# Mutations at a nanobody interface with a CopG family regulator

The target is a bacterial CopG family transcriptional regulator.

Target sequence: MEKRIGVVGIIVENRLENAPKVNAILSHHASMILGRMGIPDRERDLGLIALVIEGTTDEIGALTGKLGALPGVTVKTALAPPKGEKKK

Starting nanobody, numbered sequentially along the chain: QVQLQESGGGLVQAGGSLRLSCAASGTIFRINDMGWYRQAPGKERELVASIASDGSTIYADSVKGRFTISRDNAKNTVYLQMNSLKPEDTAVYYCAVWASPPGAPYVERIYWGQGTQVTVSS

Folding the sequences together gives this model.
Amino acid sequence: MEKRIGVVGIIVENRLENAPKVNAILSHHASMILGRMGIPDRERDLGLIALVIEGTTDEIGALTGKLGALPGVTVKTALAPPKGEKKK
Amino acid sequence: QVQLQESGGGLVQAGGSLRLSCAASGTIFRINDMGWYRQAPGKERELVASIASDGSTIYADSVKGRFTISRDNAKNTVYLQMNSLKPEDTAVYYCAVWASPPGAPYVERIYWGQGTQVTVSS
């Protein structure tokens, strides 16, 4: 299965409850995460996380599926085109 | 540039103990999470334990009660005490560190050690 590279944006509402759950999921998937940035917004009670990831579609789906299953966590993914599918 | 130096692996009989160490050095502004992962032949790398800068920990279910992760922030070093070792703990163990470089305090990259072999004979 070919590895894909991309970014994942995560918005974490209700930070006190959800941040430990999100952090646990990220820790279990660390081998596919190349980089991360996290900024809290205490006024809105939000956590803002950006990830740079590299993994198969199954691995990416497992990560994003677990995150998206948490109430109050929004996940959006953007993947680079697969190698060999875009030639210009 | 961040370098990780792992030590403490080796061959041990079932029921025995080992202590792994990993020291981070190089151009580092801040270290956040530190942890241990393992990979057995033919298997994917999996989390063993992770410890955040505030001391909070995560353990894989298979090692809870037997392994203890700790860190010494003054030395930028993470430790894994492995007790009651089983043959299924046999793997290459990798240190992982999330670190920010100078000039980018909110951006963290993961750095991996080269791995240390742990072999548990029955």
């Amino acid at each position: 299965m070919e590895k894909r590279i991309g970014v994942v944006g995560i918005i974490v509402e209700n930070r006190l409850e959800n941040a430990p759950k999100v952090n646990a999921i990220l820790s279990h998937h660390a081998s596919m995460i190349l980089g991360r940035m996290g900024i809290p917004d205490r006024e809105r009670d939000l956590g803002l996380i950006a990830l740079v990831i590299e993994g198969t579609t199954d691995e990416i789906g497992a990560l994003t599926g677990k995150l998206g299953a948490l109430p109050g966590v929004t996940v959006k993914t953007a993947l680079a085109p697969p190698k060999g599918e875009k030639k210009k | 540039q961040v370098q990780l130096q792992e030590s403490g692996g080796g061959l041990v009989q079932a029921g025995g103990s080992l202590r792994l160490s990993c020291a981070a050095s190089g151009t580092i502004f801040r270290i956040n999470d530190m942890g241990w992962y393992r990979q057995a032949p033919g298997k994917e790398r999996e989390l063993v334990a992770s410890i955040a800068s505030d001391g909070s920990t995560i353990y894989a279910d298979s090692v809870k009660g037997r392994f203890t992760i700790s860190r010494d922030n003054a030395k930028n070093t993470v430790y894994l005490q492995m007790n009651s070792l089983k043959p299924e703990d046999t793997a290459v163990y990798y240190c992982a560190v999330w670190a920010s470089p100078p000039g980018a305090p909110y951006v963290e990259r993961i750095y991996w050690g080269q791995g240390t072999q742990v072999t548990v004979s029955s």

All structures and outcomes are computed predictions, not experimental measurements.

## CDR3 along the target strand

The first design is N32Y+R109A. Binder Asn32 grazes target Arg36, and binder Arg109 grazes target Leu34 and Gly35. With both mutations in place, the binder is predicted to underperform the incumbent, here the starting nanobody. Tyr32 finds no steady partner, and Ala109 only brushes Leu34. Binder Glu108 settles against Arg36, but binder Val107 leaves target Met37, a hydrophobic loss that may explain the decline.

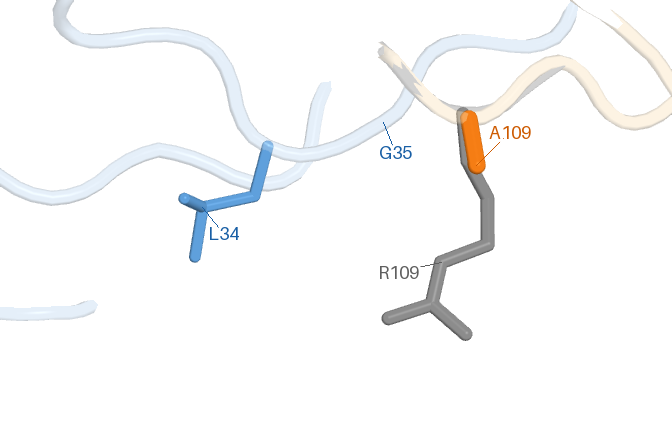
R109A beside target Leu34 and Gly35, with the old side chain in gray, the new one in orange and target residues in blue. These views use one predicted model apiece and draw its polar contacts as dashes; the text goes by what most predictions agree on, which may be fewer bonds.

Y106L+V107I changes two CDR3 residues that rest on target Met37. As a result, predicted affinity is gained, and this design becomes the incumbent. Leu106 keeps the Met37 contact, while Ile107 lightly touches target Arg36 and Met37. Aliphatic side chains may fit the flexible methionine better, though neither mutation is tested alone.

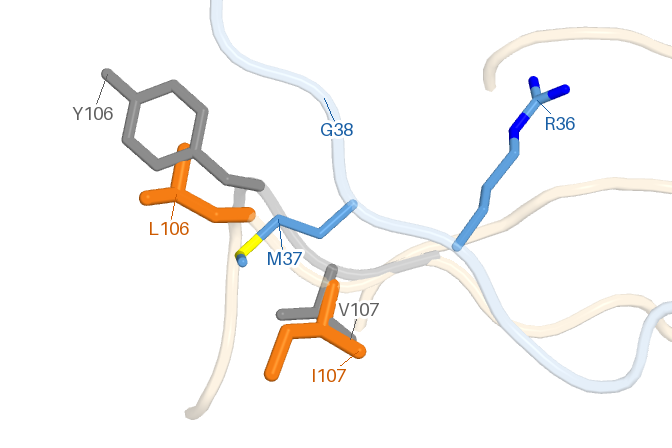
Y106L+V107I beside target Arg36, Met37 and Gly38.

## CDR2 at the helix and CDR3 at the strand

I58Y+R109L replaces binder Ile58, which sits against target Ala24, and the lightly engaged Arg109. For this variant, we'd expect binding to be much weaker than the incumbent's. No reliable complex is modelled, so new contacts cannot be read. Tyrosine may be too bulky for the helix surface around Ala24.

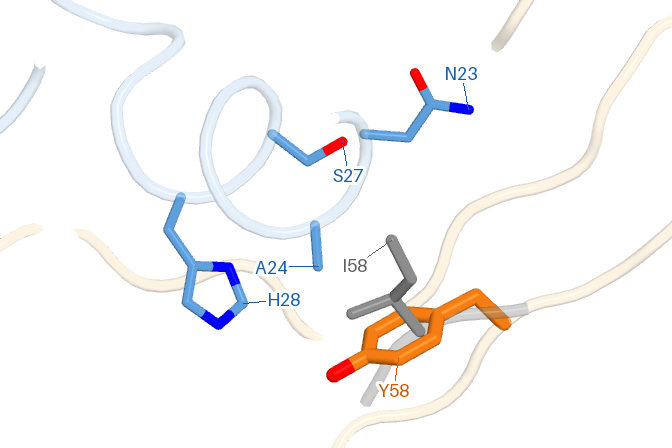
I58Y beside target Asn23, Ala24, Ser27 and His28.

D33K+I58R changes binder Asp33, which forms a salt bridge with target Arg36, and Ile58, the partner of target Ala24. Predicted affinity falls sharply relative to the incumbent, and the binder's placement becomes uncertain. Lysine could repel Arg36, while arginine brings a long, charged side chain to a small nonpolar contact.

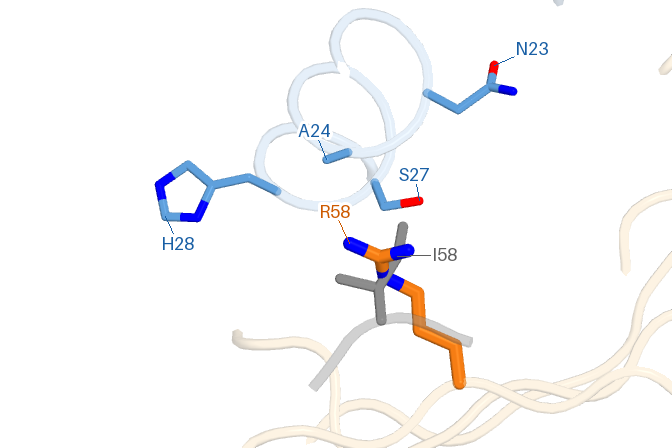
I58R beside target Asn23, Ala24, Ser27 and His28.

In L106Y+I110L, binder Leu106 starts against target Met37, and binder Ile110 skims target Ala30, Ile33 and Leu34. With these mutations, the binder appears to underperform the incumbent badly in the model. Tyr106 lies against target Met37 and Ile39, and Leu110 against Ala30. These plausible hydrophobic contacts do not explain the loss.

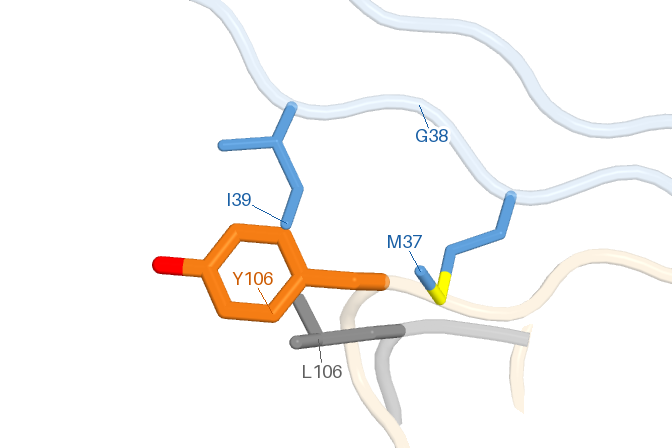
L106Y beside target Met37, Gly38 and Ile39.

I58K+L106I+E108G alters the binder's contacts with target Ala24 and Met37, along with Glu108, which holds target Arg36 through a salt bridge and a backbone hydrogen bond. Much of the predicted affinity is lost, and no dependable pose emerges. Glycine cannot form the salt bridge and may loosen the backbone pairing, although either other mutation could contribute.

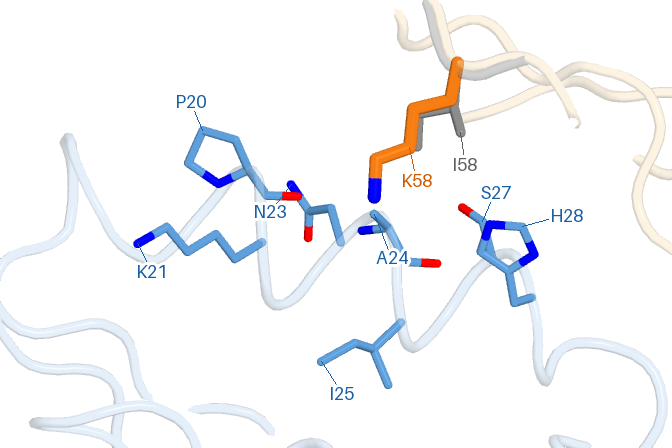
I58K, laid onto the earlier design's pose, beside target Pro20, Lys21, Asn23, Ala24, Ile25, Ser27 and His28.

I58Y+R109S again replaces binder Ile58, next to target Ala24, and Arg109, at the edge of target Leu34 and Gly35. We'd expect binding far weaker than the incumbent's, and the complex is not convincingly modelled. The same result with either leucine or serine at 109 points toward the shared Tyr58 without proving it responsible.

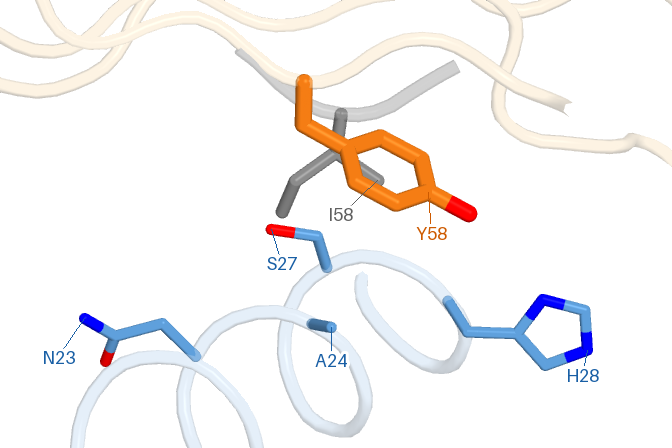
I58Y near target Asn23, Ala24, Ser27 and His28.

L106Y+R109L+I110L changes the binder's Met37 contact and two residues that loosely flank target Leu34. Computed affinity drops far below the incumbent's. Tyr106 meets target Ile39 and forms a backbone hydrogen bond with target Gly38, Leu109 brushes Leu34, and Leu110 rests on target Ala30. Adding R109L does not rescue L106Y+I110L, and the contacts again offer no clear cause.

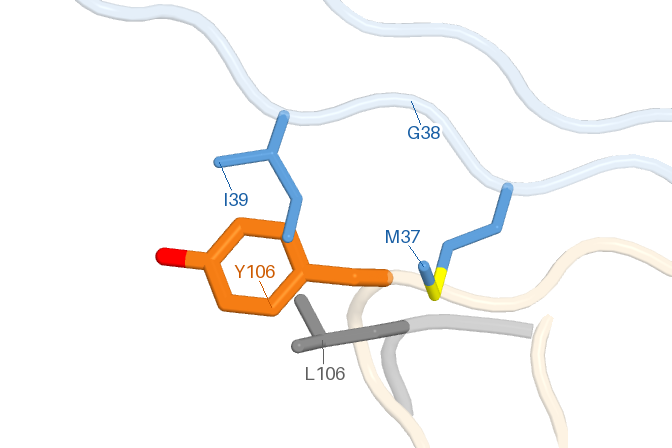
L106Y near target Met37, Gly38 and Ile39.

## Around target Ser27 and Arg36

D33T+S50D+E108Q replaces binder Asp33 and Glu108, both salt-bridged to target Arg36, and binder Ser50, which only grazes target Ser27. With these mutations in place, the binder is predicted to outbind the incumbent and takes its place. Thr33 retains little contact with Arg36, but Gln108 keeps the backbone pairing, adds a hydrogen bond and lies against the arginine. Asp50 hydrogen-bonds to Ser27. Together, these interactions seem to outweigh the lost salt bridges.

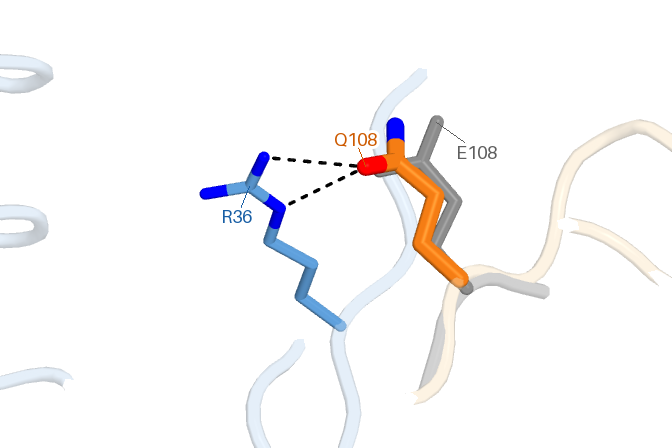
E108Q beside target Arg36.

I58Y+Q108Y changes the binder's contact with target Ala24 and the glutamine bonded to target Arg36. As a result, a large share of predicted affinity is lost, and the docking is unreliable. Tyrosine probably cannot reproduce glutamine's hydrogen-bond geometry, but Tyr58 has accompanied such losses before.

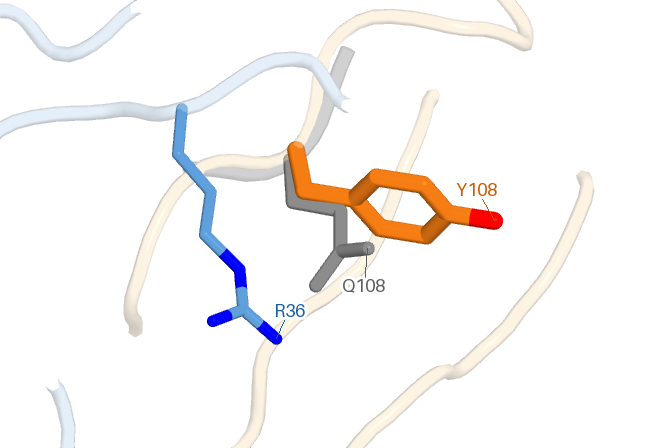
Q108Y beside target Arg36.

D50E+I58R+L106I replaces binder Asp50, bonded to target Ser27, Ile58, against target Ala24, and Leu106, now loosely touching target Arg36 through Ile39. We'd expect much weaker binding than the incumbent's. Glu50 keeps the hydrogen bond, Arg58 lies against target Asn23 and Ala24, and Ile106 meets Met37 and Ile39. However, binder Leu47 loses target Ser27 and His28, and binder Glu44 leaves the like-charged target Glu59. The longer CDR2 side chains may lever the framework away.

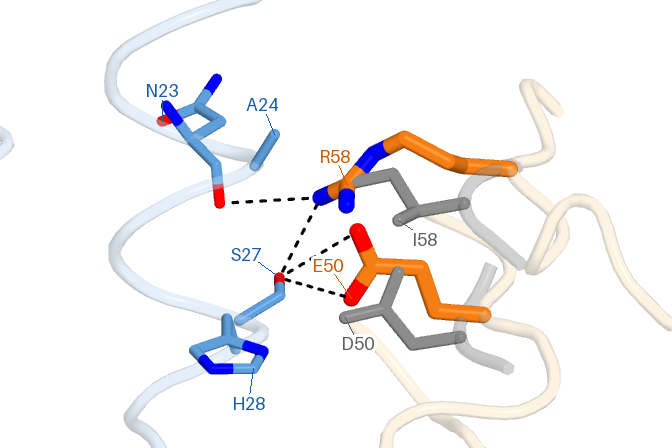
I58R and D50E beside target Asn23, Ala24, Ser27 and His28.

Q108A+I110L changes binder Gln108, the partner of target Arg36, and Ile110, which rests on target Leu34. Predicted affinity falls steeply relative to the incumbent. Ala108 retains only the backbone bond to Arg36, while Leu110 contacts target Ala30 and pairs with the Leu34 backbone. Backbone pairing apparently cannot make up for the missing side-chain interactions.

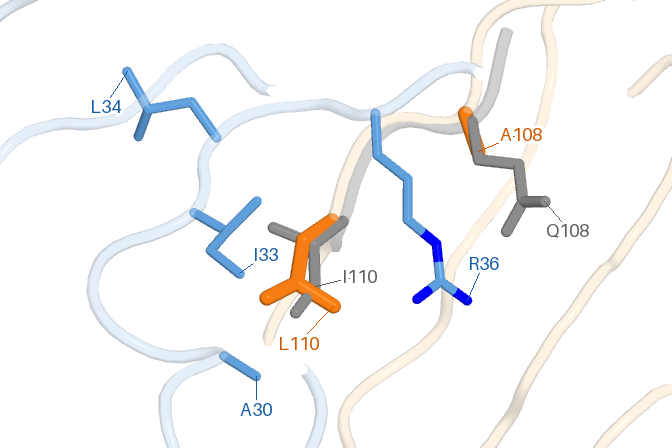
I110L and Q108A beside target Ala30, Ile33, Leu34 and Arg36.

D50R+W98F+I110V alters the binder's contacts with target Ser27 and Leu34, plus Trp98, which covers target Ile33, Gly35 and Arg36. With these mutations, the modelled binder appears to fall far short of the incumbent and has no well-defined position. Phenylalanine and valine both offer less nonpolar surface, and arginine may be too long for the space beside Ser27.

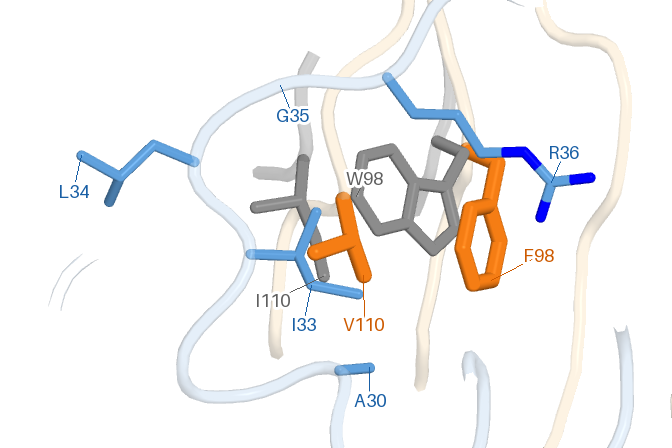
W98F and I110V beside target Ala30, Ile33, Leu34, Gly35 and Arg36.

## The strand and its neighboring binder residues

L106Y+I110F puts rings in place of binder Leu106, loosely set along target Arg36 through Ile39, and Ile110, against target Leu34. Predicted affinity is lost by a wide margin, with no trustworthy complex to inspect. The added bulk may keep CDR3 from lying close to the strand.

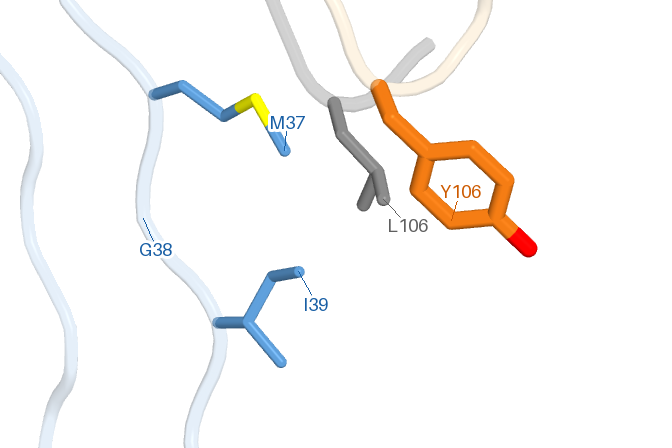
L106Y, laid onto the earlier design's pose, beside target Met37, Gly38 and Ile39.

L106D+I110L changes the same binder positions, near target Met37 and Leu34. We'd expect binding to be weaker than the incumbent's. Asp106 sits against Met37, and Leu110 meets target Ala30 rather than resting on Leu34. A carboxylate likely suits methionine poorly, though I110L may share the cost.

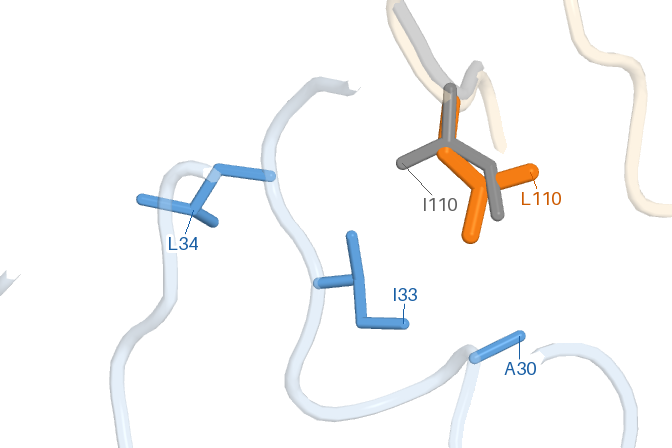
I110L beside target Ala30, Ile33 and Leu34.

D50S+L106R replaces binder Asp50, hydrogen-bonded to target Ser27, and Leu106, which skims the target strand. Relative to the incumbent, computed affinity falls. Ser50 only brushes Ser27, and Arg106 lies against target Ile39. Either the missing hydrogen bond or a charge beside nonpolar residues could account for this.

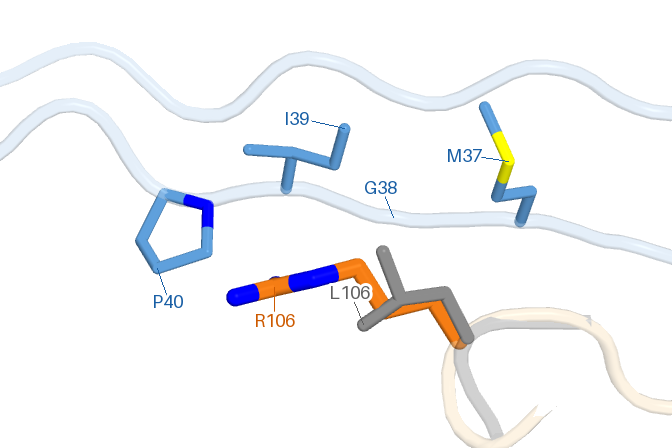
L106R beside target Met37, Gly38, Ile39 and Pro40.

T33I+Q108N+I110Y changes binder Thr33 and Gln108, in light and close contact with target Arg36 respectively, and Ile110, against target Leu34. With these in place, the binder is predicted to underperform the incumbent severely, and its pose is unresolved. Asparagine may be too short to engage Arg36 as glutamine does, and tyrosine may crowd Leu34.

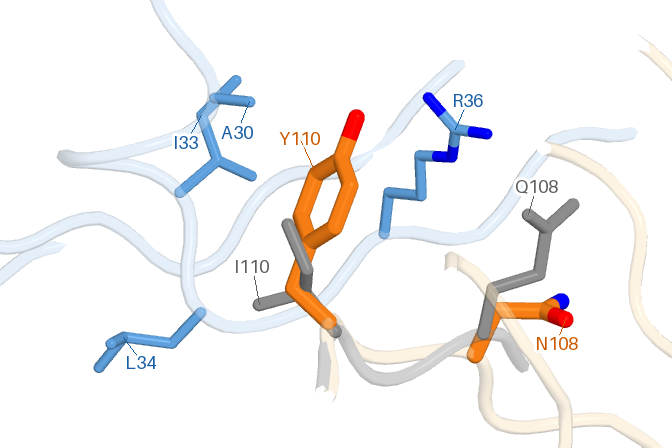
I110Y and Q108N, laid onto the earlier design's pose, beside target Ala30, Ile33, Leu34 and Arg36.

I28T+R109L replaces binder Ile28, which has no steady target contact, and Arg109, which grazes target Leu34 and Gly35. As a result, predicted affinity is gained, and this design becomes the incumbent. Thr28 remains unengaged and Leu109 stays peripheral, but binder Ile110 gains contact with target Ala30. CDR3 may seat slightly differently, though the contacts do not show which mutation helps. The earlier losses with R109L may therefore owe more to its companions.

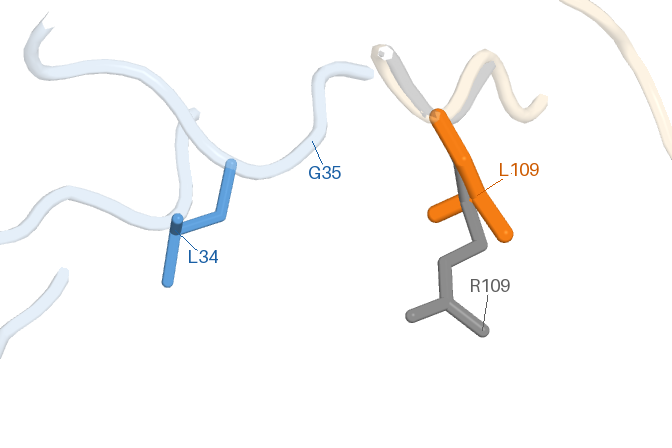
R109L beside target Leu34 and Gly35.

## The whole interface

The best design carries I28T+D33T+S50D+Y106L+V107I+E108Q+R109L. It is predicted to bind far better than the starting nanobody, with a confidently modelled interface.

Final sequence: QVQLQESGGGLVQAGGSLRLSCAASGTTFRINTMGWYRQAPGKERELVADIASDGSTIYADSVKGRFTISRDNAKNTVYLQMNSLKPEDTAVYYCAVWASPPGAPLIQLIYWGQGTQVTVSS

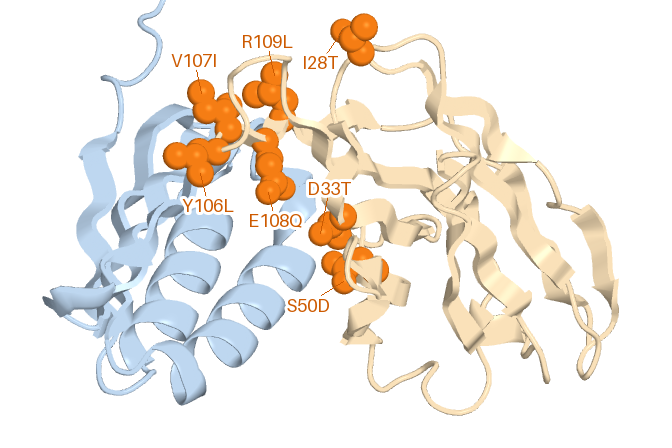
The final complex, with the target in pale blue, the binder in pale orange and side chains that differ from the start as orange spheres.

Along the target strand, the predictions favor binder Trp98 over target Ile33, Gly35 and Arg36, and a glutamine at 108 that engages Arg36 through both backbone and side chain. Salt bridges to Arg36 appear dispensable. Aliphatic residues suit the flanks, with binder Leu106 against target Ile39 and binder Ile110 against target Ala30 and Leu34.

On the target's helical face, the predictions favor a compact hydrophobe, binder Ile58, against Ala24 and a short hydrogen-bond acceptor, binder Asp50, at Ser27. The framework completes the interface, although it is never mutated. Binder Tyr37 bonds to the Ser27 backbone and contacts target Ala30, binder Leu47 covers target Ser27 and His28, and binder Arg45 and Trp112 meet target Ser31.

Because every design combines mutations, the cautions are inferences. The predictions argue against aromatic or basic residues at binder position 58, longer side chains at 50, a smaller ring at 98, and rings or charges at 106. They also disfavor exchanging Gln108 for a shorter or aromatic residue, or Ile110 for a ring, valine or even leucine.